# Antibody side chains on a hemerythrin helical surface

A surface that mixes exposed aromatic and methionine side chains with acids and bases poses a chemical problem: a binder must cover the nonpolar groups without stripping water from charges it cannot pair. Here that surface belonged to a hemerythrin family protein from Bacillota, and the binder was an antibody Fv. All structures and binding effects were model predictions, and experiments might show otherwise.

Target sequence: MAIKWNETLAVGVSEIDEQHRGLFDMLSRLLEACNQGKGKETVGSMIDFLEDYAAKHFSSEEKLQIASGYPQYKAHQGMHREYLQNVAGLRAKLEEQGPTLSFVITVNKTVVDWITNHIKKADRELGQHLQSKSK

Starting design: VH: QVQLQQSGAELARPGASVKLSCKATGYSDRTSYMQWVKQRPGQGMEWIGAIQPFIGSTRYTQKFKGKATLTADKSSSTAFMQLRSLASEDSAVYYCARGGEDSSFSGMAYWGQGTTLTVSS VL: QAVVTQESALTTSPGETVTLTCRSSTGAVTLANSVNWVQEKPDHLFTGLIGGTLDRVPGVPARFSGSLIGDKAALTITGAQTEDEAIYFCALHYSDTLVFGGGTKLTVL

Structure prediction before any mutation:
């Protein structure tokens, strides 16, 4: 299945929206690599980059939350930690099974669906908070 | 030491194309975007666009869509900008810039030395 | 298209505190604009000072700080030095682009 960032996912903060586009681009390339039959080494390097990218993205978001006094910071940080655990779990599953159909299903359920829901709920609320004022 | 090393000055005719390069060294963060900026004397600074070197994702200011094409070679840590259909208004100094490891993805902590492009008839 | 406005020139003296500002035509500057401050010295020597509105780039002297003051972004130099004589640009992120101000020429006499 093709996945793509679209305007319904926009949270209204330019840099956050760009970072979300990057996450979706990376996930799309990861799934495409699996569909093309790429091996463990190629898919594994994509997962490693996804982990690095997501960690930096969450760190940047959390800095904005602290600087703006975002009330839901602790809950949001917890969600980010869960996502990074899910990505790390993909690495283990890849090593065990390779980029099988079961692996692709796990990517969609634990990573793609998760980040989509996170953006629509938690990140949109953050975006509204950041745009309302400098406090 | 982080360094962005840009390619040398270019002289081109109207209608031609040119490809500028920007090589990053001493830089371990592969998640940051490489930014491209145009500066003409008395005209200020214009953001052209950015590329994520690992995934190849690009963004462009509307003015530069169709004019500029950003690419990257992650094995050589080099970003490229191709400018097509050159005209006199394309004569400028072009910079690459990139954020640091603990800054935003779109930061401009480090800058190249600039590449002067002259388009003359 | 958004316009970003800076003072064209400011003069200060060594040891003084000076504040440069950056205004957006679209409204108040917020953390969503992720403001960058960049210094240009002679011979086109560009250096990033502040990113993300507030974050000093590593290695930048502590006398430089970024903030939001009222509806504007601000770069404050606390205890200006003669080597701080330069042109200072701000850049603001908008939904589909990044826009530079016209630059402020700071003279330190």
């Amino acid at each position: 299945m093709a996945i793509k960032w679209n305007e319904t996912l926009a949270v209204g903060v330019s840099e956050i929206d760009e970072q979300h586009r990057g996450l979706f681009d990376m996930l799309s390339r990861l799934l495409e690599a699996c569909n093309q039959g790429k091996g463990k080494e190629t898919v594994g390097s994509m997962i490693d980059f996804l982990e690095d990218y997501a960690a930096k993205h969450f760190s940047s978001e959390e800095k904005l939350q602290i600087a703006s006094g975002y009330p839901q910071y602790k809950a949001h940080q917890g969600m980010h930690r869960e996502y990074l655990q899910n990505v790390a779990g993909l690495r283990a599953k890849l090593e065990e099974q390779g980029p099988t159909l079961s692996f692709v299903i796990t990517v969609n359920k634990t990573v793609v669906d998760w980040i989509t829901n996170h953006i629509k709920k938690a990140d949109r609320e953050l975006g509204q908070h950041l745009q309302s004022k400098s406090k | 030491q982080v360094q962005l090393q840009q390619s040398g000055a270019e002289l081109a005719r109207p209608g031609a194309s040119v490809k500028l390069s920007c090589k990053a060294t001493g830089y371990s963060d592969r998640t940051s975007y490489m930014q491209w900026v145009k500066q003409r004397p008395g005209q200020g600074m214009e953001w052209i666009g950015a590329i994520q070197p690992f995934i190849g994702s690009t963004r462009y200011t509307q003015k530069f869509k169709g004019k500029a094409t950003l690419t990257a070679d992650k094995s050589s840590s080099t970003a490229f900008m191709q400018l097509r259909s050159l005209a006199s208004e394309d004569s400028a100094v072009y910079y690459c810039a990139r954020g640091g490891e603990d800054s935003s993805f779109s930061g401009m902590a480090y800058w190249g030395q600039g590449t002067t492009l002259t388009v003359s008839s | 298209q958004a316009v970003v406005t800076q003072e064209s020139a400011l003069t200060t003296s060594p040891g003084e505190t000076v504040t440069l500002t950056c205004r957006s035509s679209t409204g108040a500057v917020t953390l969503a604009n992720s403001v960058n401050w960049v210094q240009e010295k002679p011979d086109h020597l560009f250096t990033g000072l502040i990113g993300g509105t507030l974050d000093r780039v590593p290695g930048v002297p502590a006398r430089f700080s970024g903030s939001l003051i009222g509806d504007k972004a601000a770069l404050t130099i606390t205890g200006a030095q003669t080597e701080d004589e330069a042109i200072y640009f701000c850049a603001l992120h908008y939904s589909d682009t990044l826009v530079f101000g016209g630059g402020t020429k700071l003279t330190v006499l």

Numbering is sequential along each chain. Antibody residues carry VH or VL, and unprefixed residues belong to the target. Each trial was built on and compared with the current lead, initially the starting design.

## CDR-H3 and CDR-L1

Trial 1, VH F105D, made predicted binding much weaker and was discarded. The phenylalanine in CDR-H3 had rested against target Q19, Y53, K56 and H57. Aspartate kept only Q19 and brought a negative charge close to E15. Lost packing and charge repulsion probably both contributed.

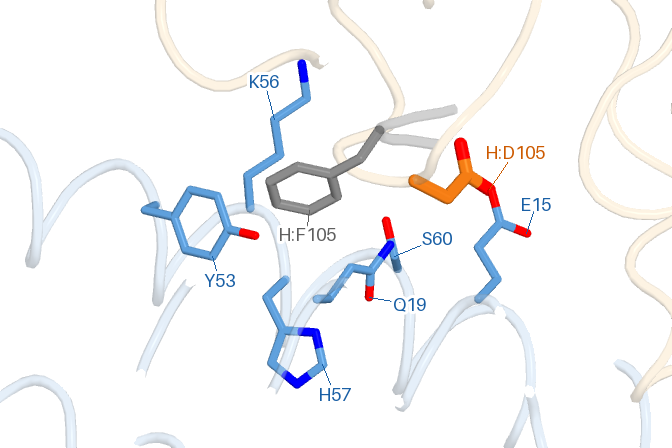
VH F105D is shown with target E15, Q19, Y53, K56 and H57, with the old side chain gray, the new one orange and the target residues blue. The close-ups each come from a single predicted structure, whose polar contacts are dashed; the text follows the consensus of the predictions, so the two can differ.

In trial 2, VL A32V left predicted binding essentially unchanged. Alanine and valine both lay against target V13, so the extra methyl groups in CDR-L1 apparently added little. Alanine was retained.

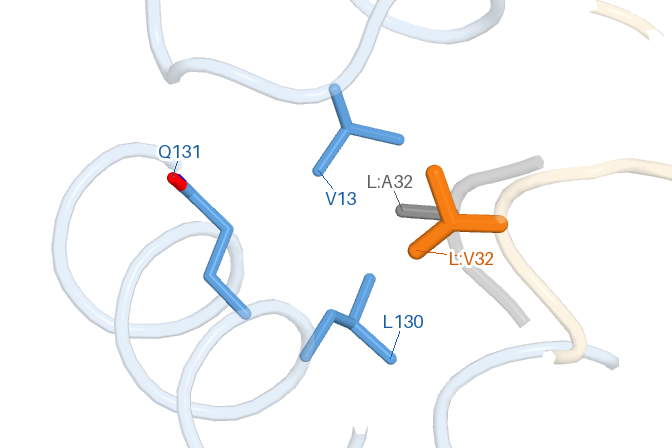
VL A32V is shown with target V13, L130 and Q131.

## CDR-H1 and CDR-H2

VH R30K + VH I55L, trial 3, underperformed in silico and was dropped. In CDR-H1, lysine preserved the arginine's packing against target F49 but not its salt bridge to D52. In CDR-H2, leucine still met G22, M26 and F49 and kept the backbone hydrogen bond to R29, but no longer packed against that residue. Either conservative substitution could have been responsible.

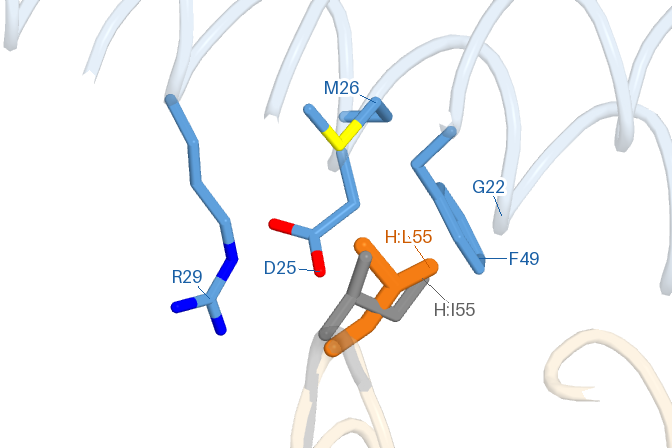
VH I55L is shown with target G22, D25, M26, R29 and F49.

Trial 4 combined VH S32D + VH G56Y and roughly matched the current lead in silico. Aspartate replaced the serine's hydrogen bond to target K56 with a salt bridge, while tyrosine, like glycine, found no lasting partner. VH D29 already paired with K56, which may have limited the value of another acid. Neither edit was kept.

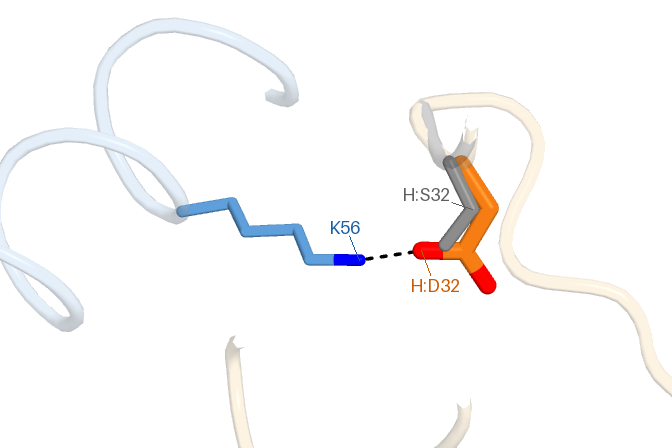
VH S32D is shown with target K56.

## Heavy-chain loops near target E18 and F49

With VH S106K, trial 5, predicted binding was stronger, and the variant became the current lead. The CDR-H3 serine had only grazed target E15, whereas lysine lay along E18 and formed a salt bridge with it. A long cationic side chain plausibly suited this acidic stretch of helix. CDR-H2 also gained packing against D25, M46 and F49, although CDR-H1 lost hydrogen bonds to Y53 and K56.

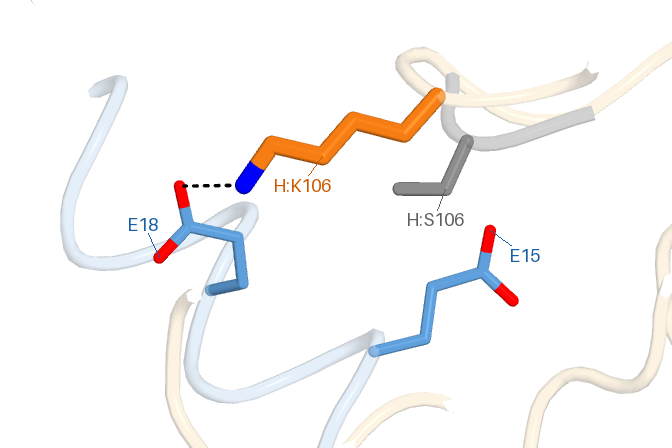
VH S106K is shown with target E15 and E18.

Trial 6, VH F54I, weakened predicted binding and was not retained. The CDR-H2 phenylalanine had spanned target S45, M46 and F49, but isoleucine reached only F49. Among other shifts, VH R59 lost a salt bridge to D25. Hydrophobicity alone seemed insufficient here without the reach of the ring.

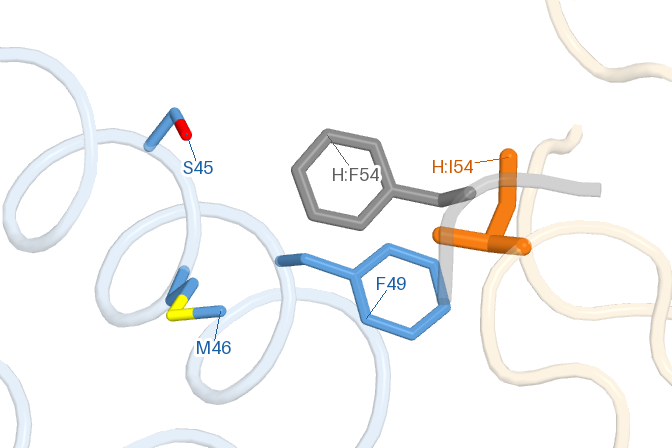
VH F54I is shown with target S45, M46 and F49.

## CDR-L3

In trial 7, VL S95R + VL D96E outperformed the current lead in silico, and both edits were carried forward. The serine had hydrogen-bonded to target R21. Arginine instead formed a salt bridge with E7 and a backbone hydrogen bond to S14, despite lying near the positive charge of R21. The acid at VL 96 remained close to the similarly charged E18. The new polar contacts may have helped, but this trial could not divide the credit between the edits.

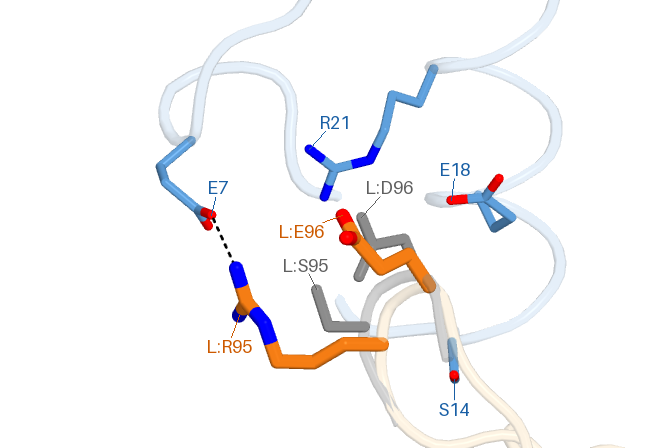
VL S95R + VL D96E is shown with target E7, S14, E18 and R21.

Predicted binding was weaker after VL R95T in trial 8, so arginine stayed. Threonine gave up the salt bridge to target E7 and made only glancing contact with S14. Hydrogen bonds from VH S104 to E15 and between the backbones of VL A32 and target S14 also disappeared. Arginine therefore appeared to contribute in its own right, perhaps by supporting the surrounding polar contacts.

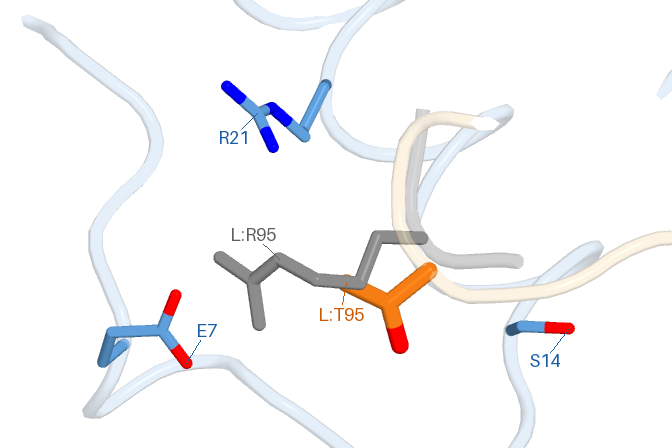
VL R95T is shown with target E7, S14 and R21.

## CDR-H2 and the loops facing target K63 to S68

Trial 9, VH G56N, made no appreciable difference to predicted binding and was set aside. Asparagine merely brushed target R29, as glycine had. Together with the earlier tyrosine, this suggested a position with little direct role at the interface.

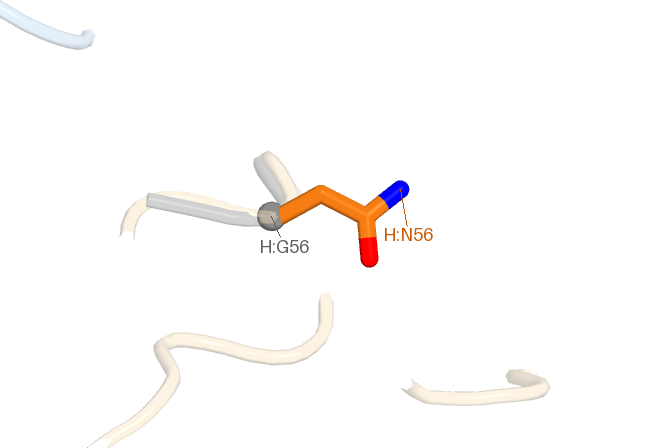
VH G56N is shown with no target residue near enough to be drawn.

VH Q52R, trial 10, underperformed by a wide margin in silico and was rejected. Glutamine had leaned on target F49, and arginine exchanged that contact for a hydrogen bond to Y53. Nearby, VH F54, VH I55 and VH R59 lost their packing against M46, M26 and E18, respectively. The longer, charged side chain probably disturbed the seating of CDR-H2 more than new hydrogen bonds could offset.

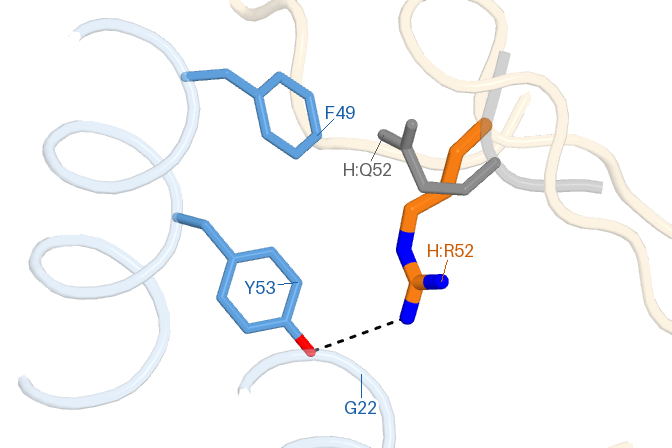
VH Q52R is shown with target G22, F49 and Y53.

Trial 11 introduced VH S103D + VL L31A, and predicted binding held about level. Aspartate kept the serine's contact with target S60 and added a salt bridge to K63. Alanine surrendered the leucine's packing against A67 and S68 and only skimmed E15 and L64. A gain and a loss may have cancelled, or neither may have mattered much. The pair was not adopted.

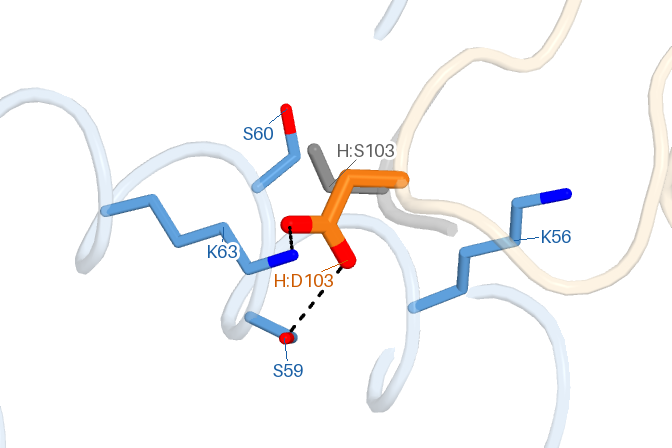
VH S103D is shown with target K56, S59, S60 and K63.

For VH Q52W + VH F54Y, trial 12, predicted binding was far weaker, and both edits were dropped. Tryptophan touched target G22 and Y53 as well as F49. Tyrosine kept F49, traded M46 for M26 and hydrogen-bonded to the S45 backbone, while VH I55 lost contact with F49. Crowding by the larger rings was one possible cause, but the contacts did not clearly explain so large a decline or assign it to either edit.

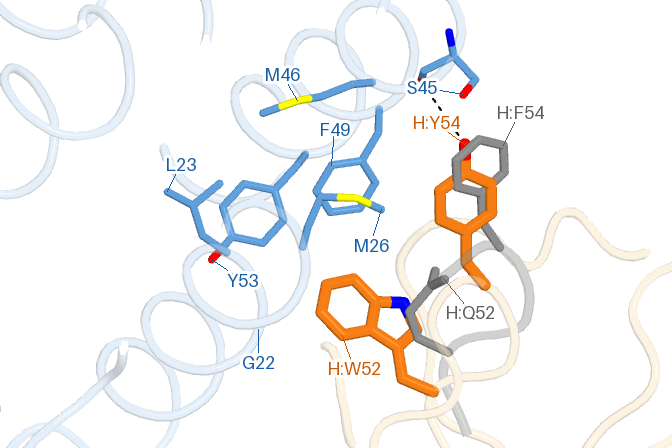
VH Q52W + VH F54Y is shown with target G22, M26, S45, M46, F49 and Y53.

In trial 13, VH D102F performed on a par with the current lead in silico and was not kept. The CDR-H3 aspartate had made a backbone hydrogen bond to target K56, while phenylalanine scarcely reached K63. The bond seemed dispensable, and the ring apparently found little surface to cover.

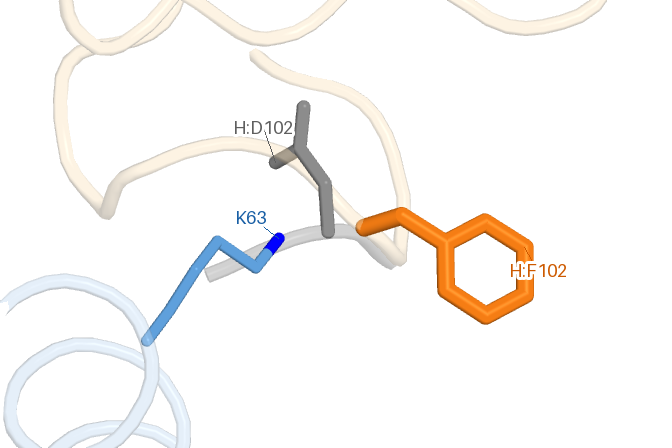
VH D102F is shown with target K63.

## Heavy-chain residues along target E18 to R29

Predicted binding changed little with VH I55M in trial 14, so isoleucine remained. Methionine preserved the packing against target M26 and F49 and the backbone hydrogen bond to R29, though not the packing against R29. The salt bridge from VL R95 to E7 also vanished, suggesting that this ion pair alone did not account for the arginine's value.

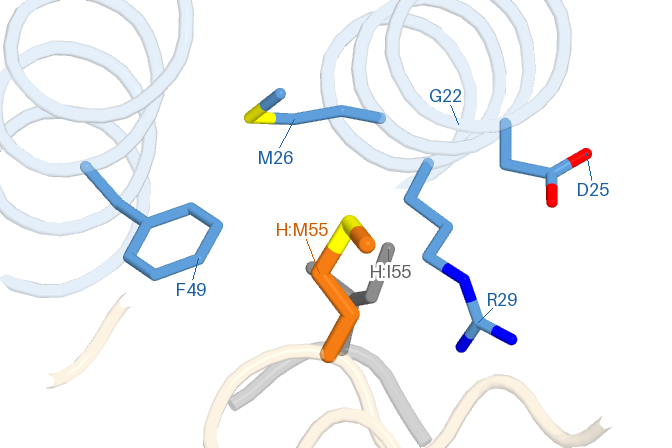
VH I55M is shown with target G22, D25, M26, R29 and F49.

Trial 15, VH Y33W, outperformed the current lead in silico and was kept. The CDR-H1 tyrosine had made only marginal contact with target E18, G22 and Y53, and tryptophan just grazed E18, so direct contacts did not explain the gain. The effect may have been indirect, since VH F54 gained packing against M26 and VH S57 a hydrogen bond to D25.

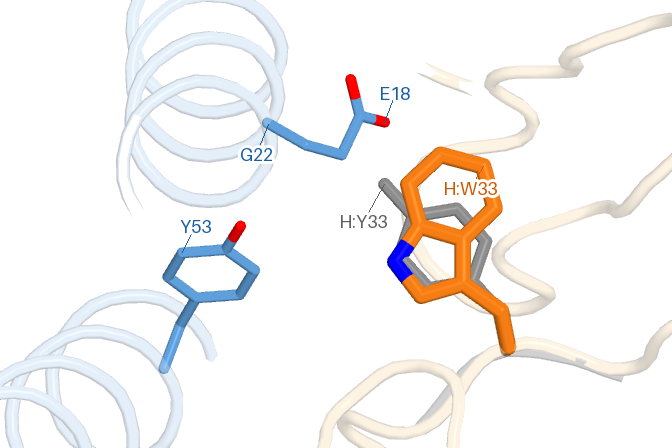
VH Y33W is shown with target E18, G22 and Y53.

## The whole interface

The best design carried VH Y33W + VH S106K + VL S95R + VL D96E. Its predicted binding was much stronger than that of the starting design, and its interface was modelled with confidence.

Final design: VH: QVQLQQSGAELARPGASVKLSCKATGYSDRTSWMQWVKQRPGQGMEWIGAIQPFIGSTRYTQKFKGKATLTADKSSSTAFMQLRSLASEDSAVYYCARGGEDSSFKGMAYWGQGTTLTVSS VL: QAVVTQESALTTSPGETVTLTCRSSTGAVTLANSVNWVQEKPDHLFTGLIGGTLDRVPGVPARFSGSLIGDKAALTITGAQTEDEAIYFCALHYRETLVFGGGTKLTVL

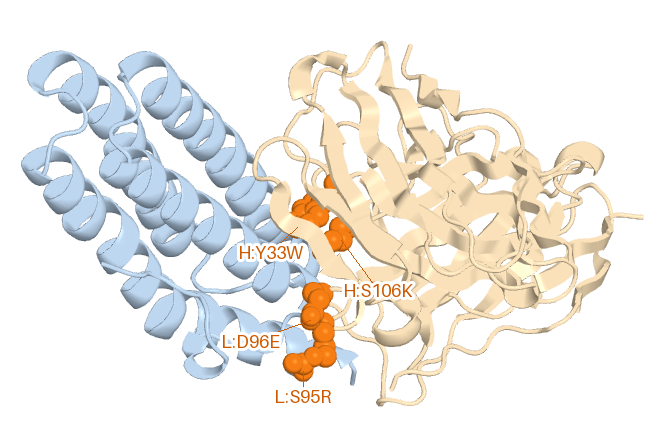
The final complex is shown with the target pale blue, the binder pale orange and the side chains that differ from the start as orange spheres.

The predictions favored phenylalanine at VH 105, against target Q19, Y53, K56 and H57, and at VH 54, against M26, M46 and F49. Beside the latter, they favored glutamine at VH 52 and accepted either isoleucine or methionine at VH 55. Tryptophan was preferred to tyrosine at VH 33, for unclear reasons.

Around these contacts, the predictions favored long basic side chains near target acids: lysine at VH 106 by E18, and arginine at VL 95 by E7. The final model also paired VH R30 with D52, VH R59 with E18 and D25, and VH D29 with K56, although none of these was tested alone.

Variants with added acids facing K56 or K63, or with more bulk at VH 56, VH 102 or VL 32, brought no predicted benefit. The predictions argued against an acid at VH 105, smaller branched side chains at VH 54 or VL 95, and arginine at VH 52 or larger rings at VH 52 and VH 54 together.